# Mutations in a minibinder against a Pseudomonas recombinase

The binder covers a surface of helices and loops on a putative site-specific recombinase of the phage integrase family from Pseudomonas. This surface mixes basic side chains, exposed backbone and hydrophobic patches, and the 81-residue minibinder meets it mainly with strands and loops. All structures and outcomes described here are computed predictions that have not been verified by measurement.

Target sequence: MPEESYCSYDEARQIIAALNICTAGQYRSRYKEHAGLPSNPPIFFAGKGWDCWYVFLSKAKPDLYESLSQAQIAARFLGISTQLEYVARYKEDSRLPSDPVRFYDECKSWRHFFQEDYEKAYPTYEEAKSAARRLGVHTAKEYKNRYLADKKLRSESPLLS

Starting binder sequence: MIRHDYRVRPLPPIPGDDSRRFRLILLGDDSDDTFDVHLLRDPEGNINAILYIDDDVIVIPEPSERRALAAAMRAVDRELA

Each variant is built on and compared with the working design, the best binder up to that point.

## 1. R21Y and N48F

If the binder undergoes R21Y and N48F, its complex with the target is predicted to form less readily. On strand 4, F48 rests against target L84 as the asparagine does, while Y21 on strand 2 only grazes target W110. The aromatic rings seem to add bulk with little new packing, although binder S19 gains a hydrogen bond to target Q83. The starting design is retained.

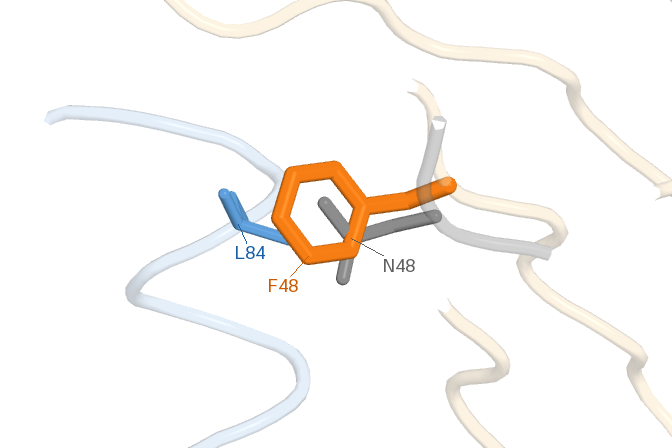
N48F is shown beside target L84, with the old side chain gray, the new one orange and the target residue blue. Dashes in these pictures mark polar contacts in a single prediction; only those that persist from model to model count as bonds in the text.

## 2. Y6M and D33E

Were the binder to take on Y6M and D33E, predicted binding would improve. Binder position 6 makes no steady contact in either form. On strand 3, E33 keeps the salt bridge to target R28 and also reaches target N40, while binder D30 gains hydrogen bonds to target Y6 and S39. The longer acid may fit better, though its effect is not isolated. Both mutations are carried forward.

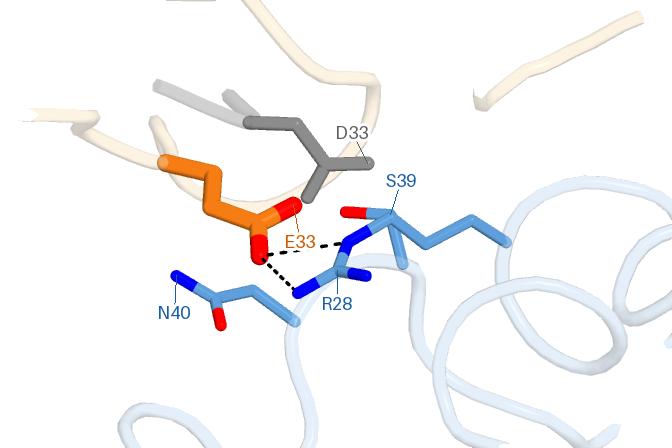
D33E is shown with target R28, S39 and N40.

## 3. D5P and S31G

Carrying D5P and S31G, the binder is expected to bind more strongly than the working design. Loop position 5 has no lasting target contact. Where S31 only brushes the target, G31 hydrogen-bonds through its backbone to target N40, and neighboring D30 gains packing against target F44 and a backbone bond to S39. Glycine's flexibility may let this loop settle closer. Both mutations join the working design.

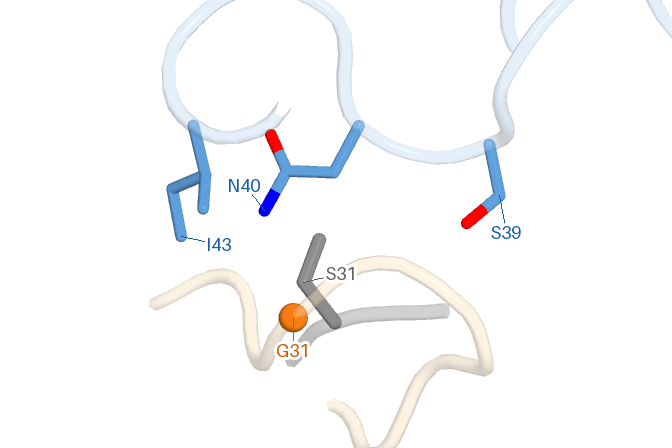
S31G is shown with target S39, N40 and I43.

## 4. D30N and E33P

With D30N and E33P, the modelled complex forms less readily. N30 preserves the hydrogen bonds to target Y6 and S39 but stops packing against S39 and F44. P33 touches target N40 and gives up the salt bridge to R28. Lost charge or lost packing could be responsible, and neither mutation is kept.

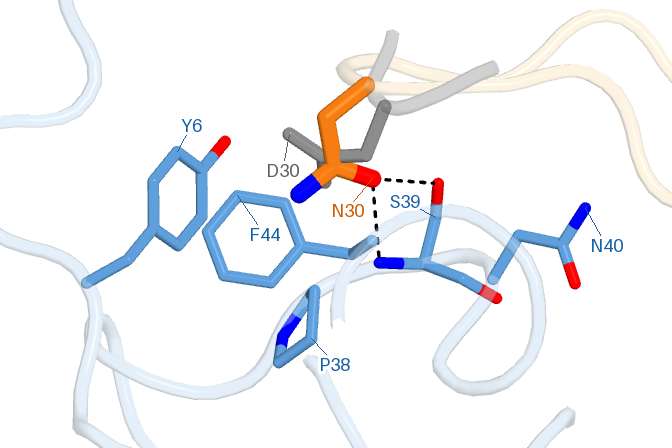
D30N is shown with target Y6, P38, S39, N40 and F44.

## 5. G28L

Introducing G28L would bring an improvement in predicted binding. The loop glycine scarcely reaches target S39, whereas leucine lies against both S39 and N40. Binder D29 gains a backbone hydrogen bond to target S39, and E79 in the binder's helix gains a salt bridge to target R28 and a backbone bond to S29. The added side chain plausibly helps seat the binder. G28L is carried forward.

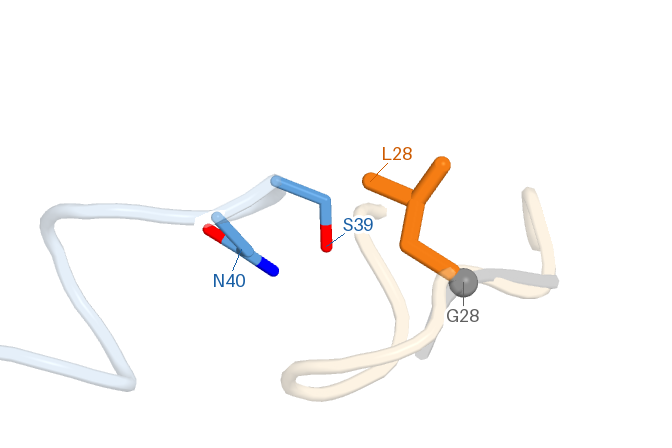
G28L is shown with target S39 and N40.

## 6. L28G and E79A

Bearing L28G and E79A, the binder is predicted to be far weaker than the working design. Glycine removes the leucine's packing against target S39 and N40. A79 cannot form the salt bridge to target R28, and the backbone bond to S29 also disappears. The reversion undoes a known gain in the model, but the alanine's share is unresolved. Both are discarded.

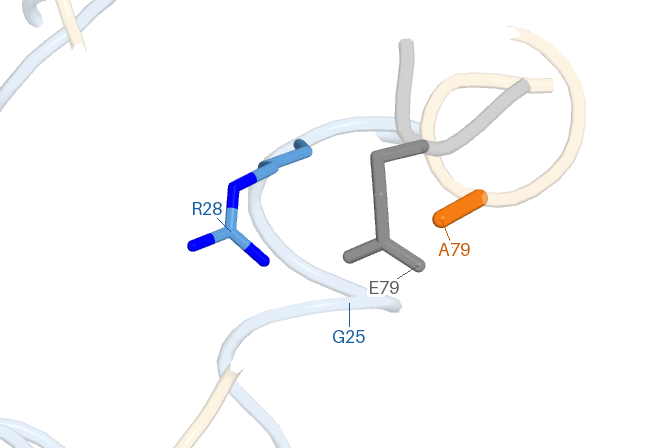
E79A is shown with target G25 and R28.

## 7. D17I

If the binder undergoes D17I, the complex is expected to form far less readily. In its loop, D17 lies against target S109 and W110 and hydrogen-bonds to the backbone of W110 and R111. Isoleucine's side chain cannot accept such bonds and merely skims R111, while binder I14 loses contact with target S109. The aspartate appears to anchor this loop and is retained.

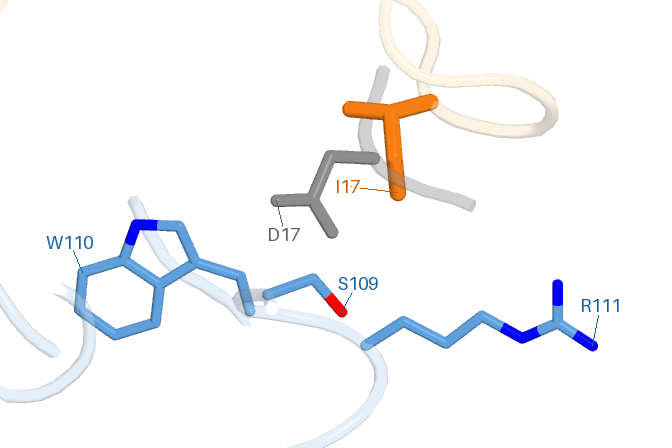
D17I is shown with target S109, W110 and R111.

## 8. F35W and D55T

Were the binder to acquire F35W and D55T, the predicted result would be a large loss of binding. F35 on strand 3 packs against target R28, which the larger tryptophan hardly meets. T55 preserves the loop's contacts with target Y54 and S98, but binder residues 28 to 30 lose some contacts with target S39 and N40. Poor accommodation of tryptophan is one possible cause. The working design stands.

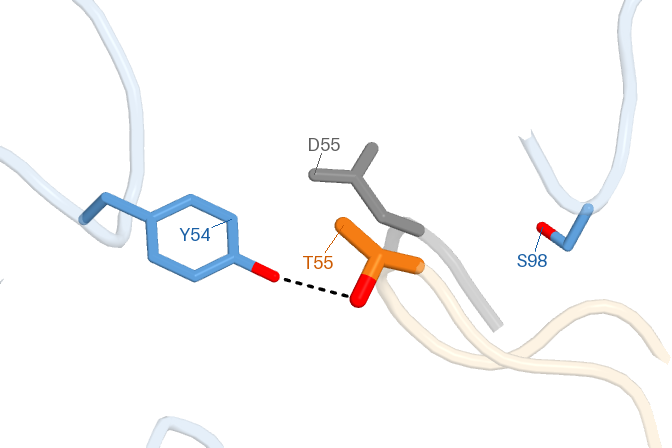
D55T is shown with target Y54 and S98.

## 9. D55N and V57Y

Carrying D55N and V57Y, the variant is computed to be a far weaker binder. N55 retains its hydrogen bonds but no longer packs against target Y54. On strand 5, Y57 keeps the valine's contacts with target V87 and Y90 and extends to S98. Despite further new contacts, binder residues 28 to 30 loosen from target S39 and Y6, suggesting that the ring shifts the binder. Neither mutation is adopted.

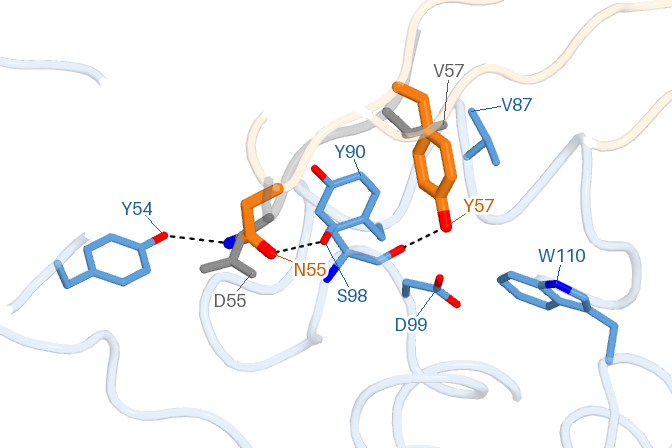
V57Y and D55N are shown with target Y54, V87, Y90, S98, D99 and W110.

## 10. L28R

With L28R, the complex is predicted to form about as readily. The binder's new arginine packs against target S39 and hydrogen-bonds to its backbone, but sits near the target's own R28. Repulsion between the positive charges may offset the new bond. Leucine stays in the working design.

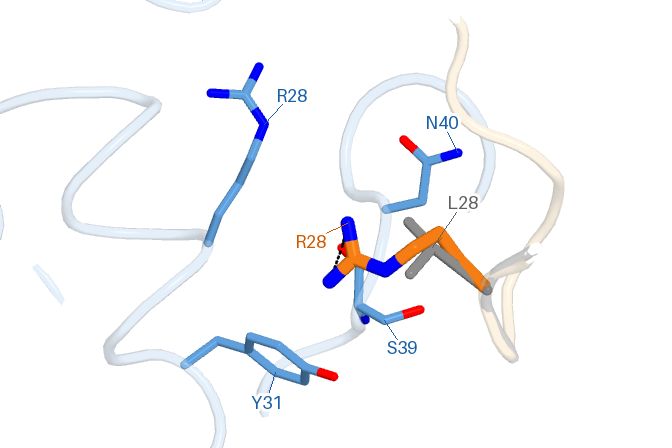
Binder mutation L28R is shown with target R28, Y31, S39 and N40.

## 11. D29P and E44A

Taking on D29P and E44A would leave predicted binding essentially unchanged. P29 exchanges a backbone hydrogen bond to target S39 for packing against it, and binder L28 slips off target N40. Loop position 44 makes no steady contact either way. The changes may roughly balance, and neither is carried forward.

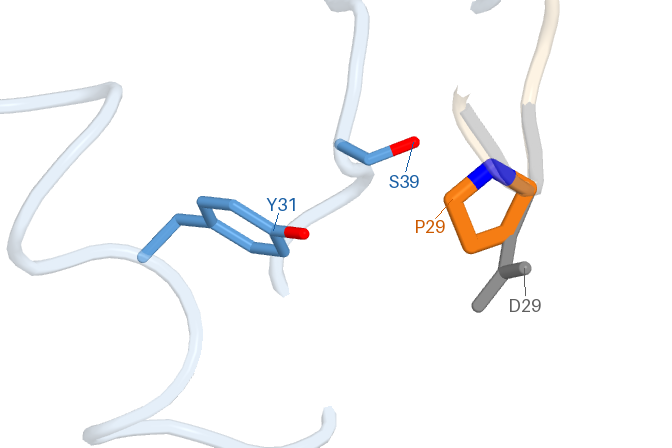
D29P is shown with target Y31 and S39.

## 12. L28D

Carrying L28D, the binder is expected to be weaker than the working design. Aspartate hydrogen-bonds to target S39 but lacks the leucine's packing, and binder D29 and D30 lose backbone bonds to that serine. Together with the glycine and arginine variants, this suggests that packing against S39 matters more here than a hydrogen bond alone. Leucine is retained.

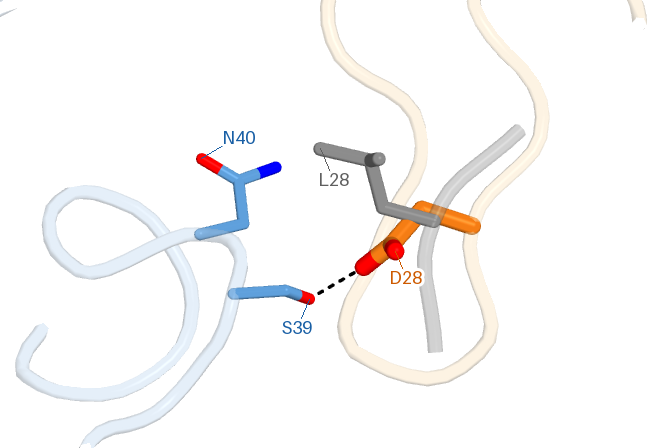
L28D is shown with target S39 and N40.

## 13. D17F and D55Y

If the binder undergoes D17F and D55Y, the modelled complex forms far less readily. F17 touches target W110 but forfeits the hydrogen bonds to the target backbone. Y55 adds contacts with target W53 while losing the hydrogen bond to Y54, and binder I14 and E79 also lose contacts. The resemblance to D17I implicates position 17 without clearing Y55. Both mutations are dropped.

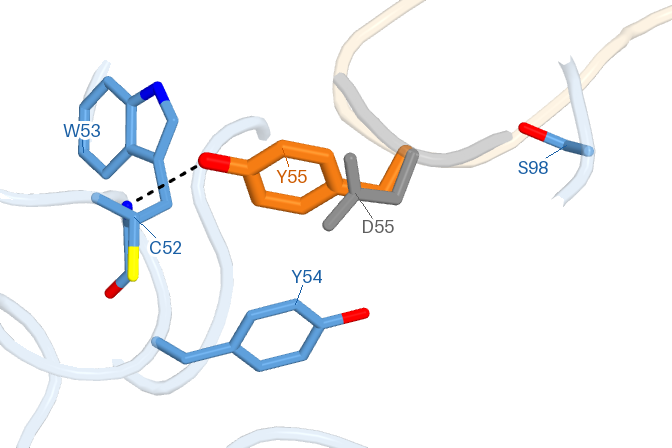
D55Y is shown with target C52, W53, Y54 and S98.

## 14. E33D and D36S

Were the binder to take on E33D and D36S, predicted binding would fall sharply. D33 still pairs with target R28, and position 36, also on strand 3, has no steady contact, so local contacts explain little. Farther away, binder E79 loses its bonds to target R28 and S29, and binder D17 its bond to target R111. The shorter acid may alter the binder's seating. The working design is unchanged.

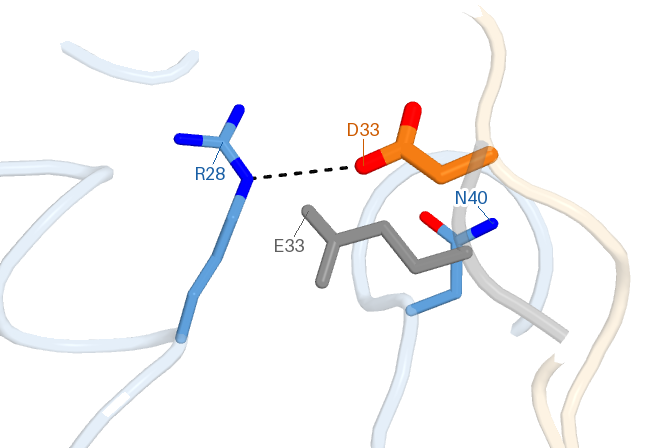
E33D is shown with target R28 and N40.

## 15. D42M and V57L

Bearing D42M and V57L, the binder is predicted to be far weaker. In the working design, D42 on strand 3 lightly touches target L84, and V57 sits against target V87 and Y90. The variant cannot be placed reliably on the target, so its contacts offer no explanation, and crowding by leucine is only a conjecture. Neither mutation is kept.

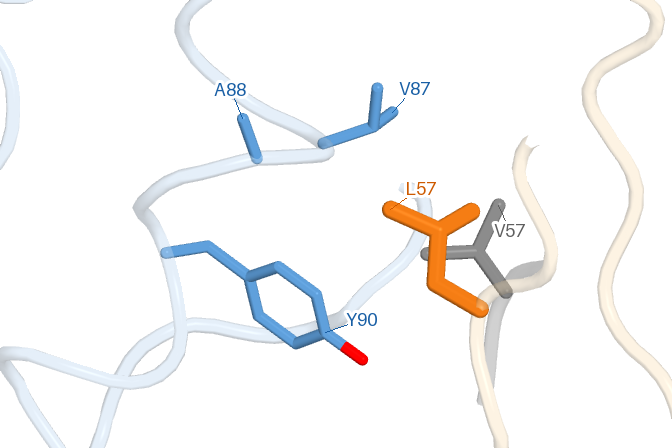
V57L is shown with target V87, A88 and Y90, with the variant laid onto the earlier design's pose.

## 16. D17R

With D17R, the complex is expected to form far less readily. Arginine makes only glancing contact with target Q83, W110 and R111, and the aspartate's bonds to the target backbone vanish. As with isoleucine and phenylalanine, the site seems to need a compact hydrogen-bond acceptor. D17 remains.

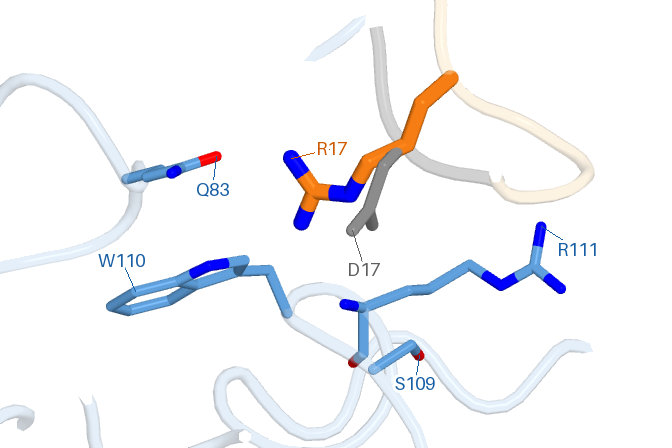
D17R is shown with target Q83, S109, W110 and R111.

## The final design and what the target wants

The best design is variant 5, which combines D5P, Y6M, G28L, S31G and D33E. It is predicted to bind far better than the start, with a confidently modelled interface.

Final binder sequence: MIRHPMRVRPLPPIPGDDSRRFRLILLLDDGDETFDVHLLRDPEGNINAILYIDDDVIVIPEPSERRALAAAMRAVDRELA

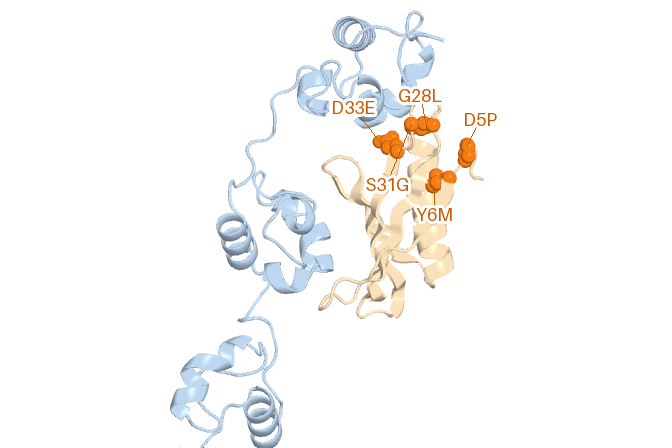
The final complex is shown with the target pale blue, the binder pale orange and side chains that differ from the start as orange spheres.

The predictions favor an aspartate at binder position 17 to meet the backbone of target W110 and R111. Along target S39 and N40, they favor a close-fitting binder loop, with leucine or arginine packing at 28, aspartate at 30 and glycine at 31. Target R28 is best served by binder F35 and the acids E33, D54 and E79.

On the other side of the site, binder D55 engages target Y54 and S98, and compact V57 fits against target V87 and Y90. Binder H38, L40, I50, Y52, D56 and V59 cover the target's helical surface from Q83 to K91, but remain untested. Only positions 17 and 28 are varied alone, so the other preferences are more tentative.

The predictions argue against hydrophobic or basic residues at 17, glycine or aspartate at 28, removal of the acids around target R28, and larger side chains at binder positions 35, 48, 55 and 57.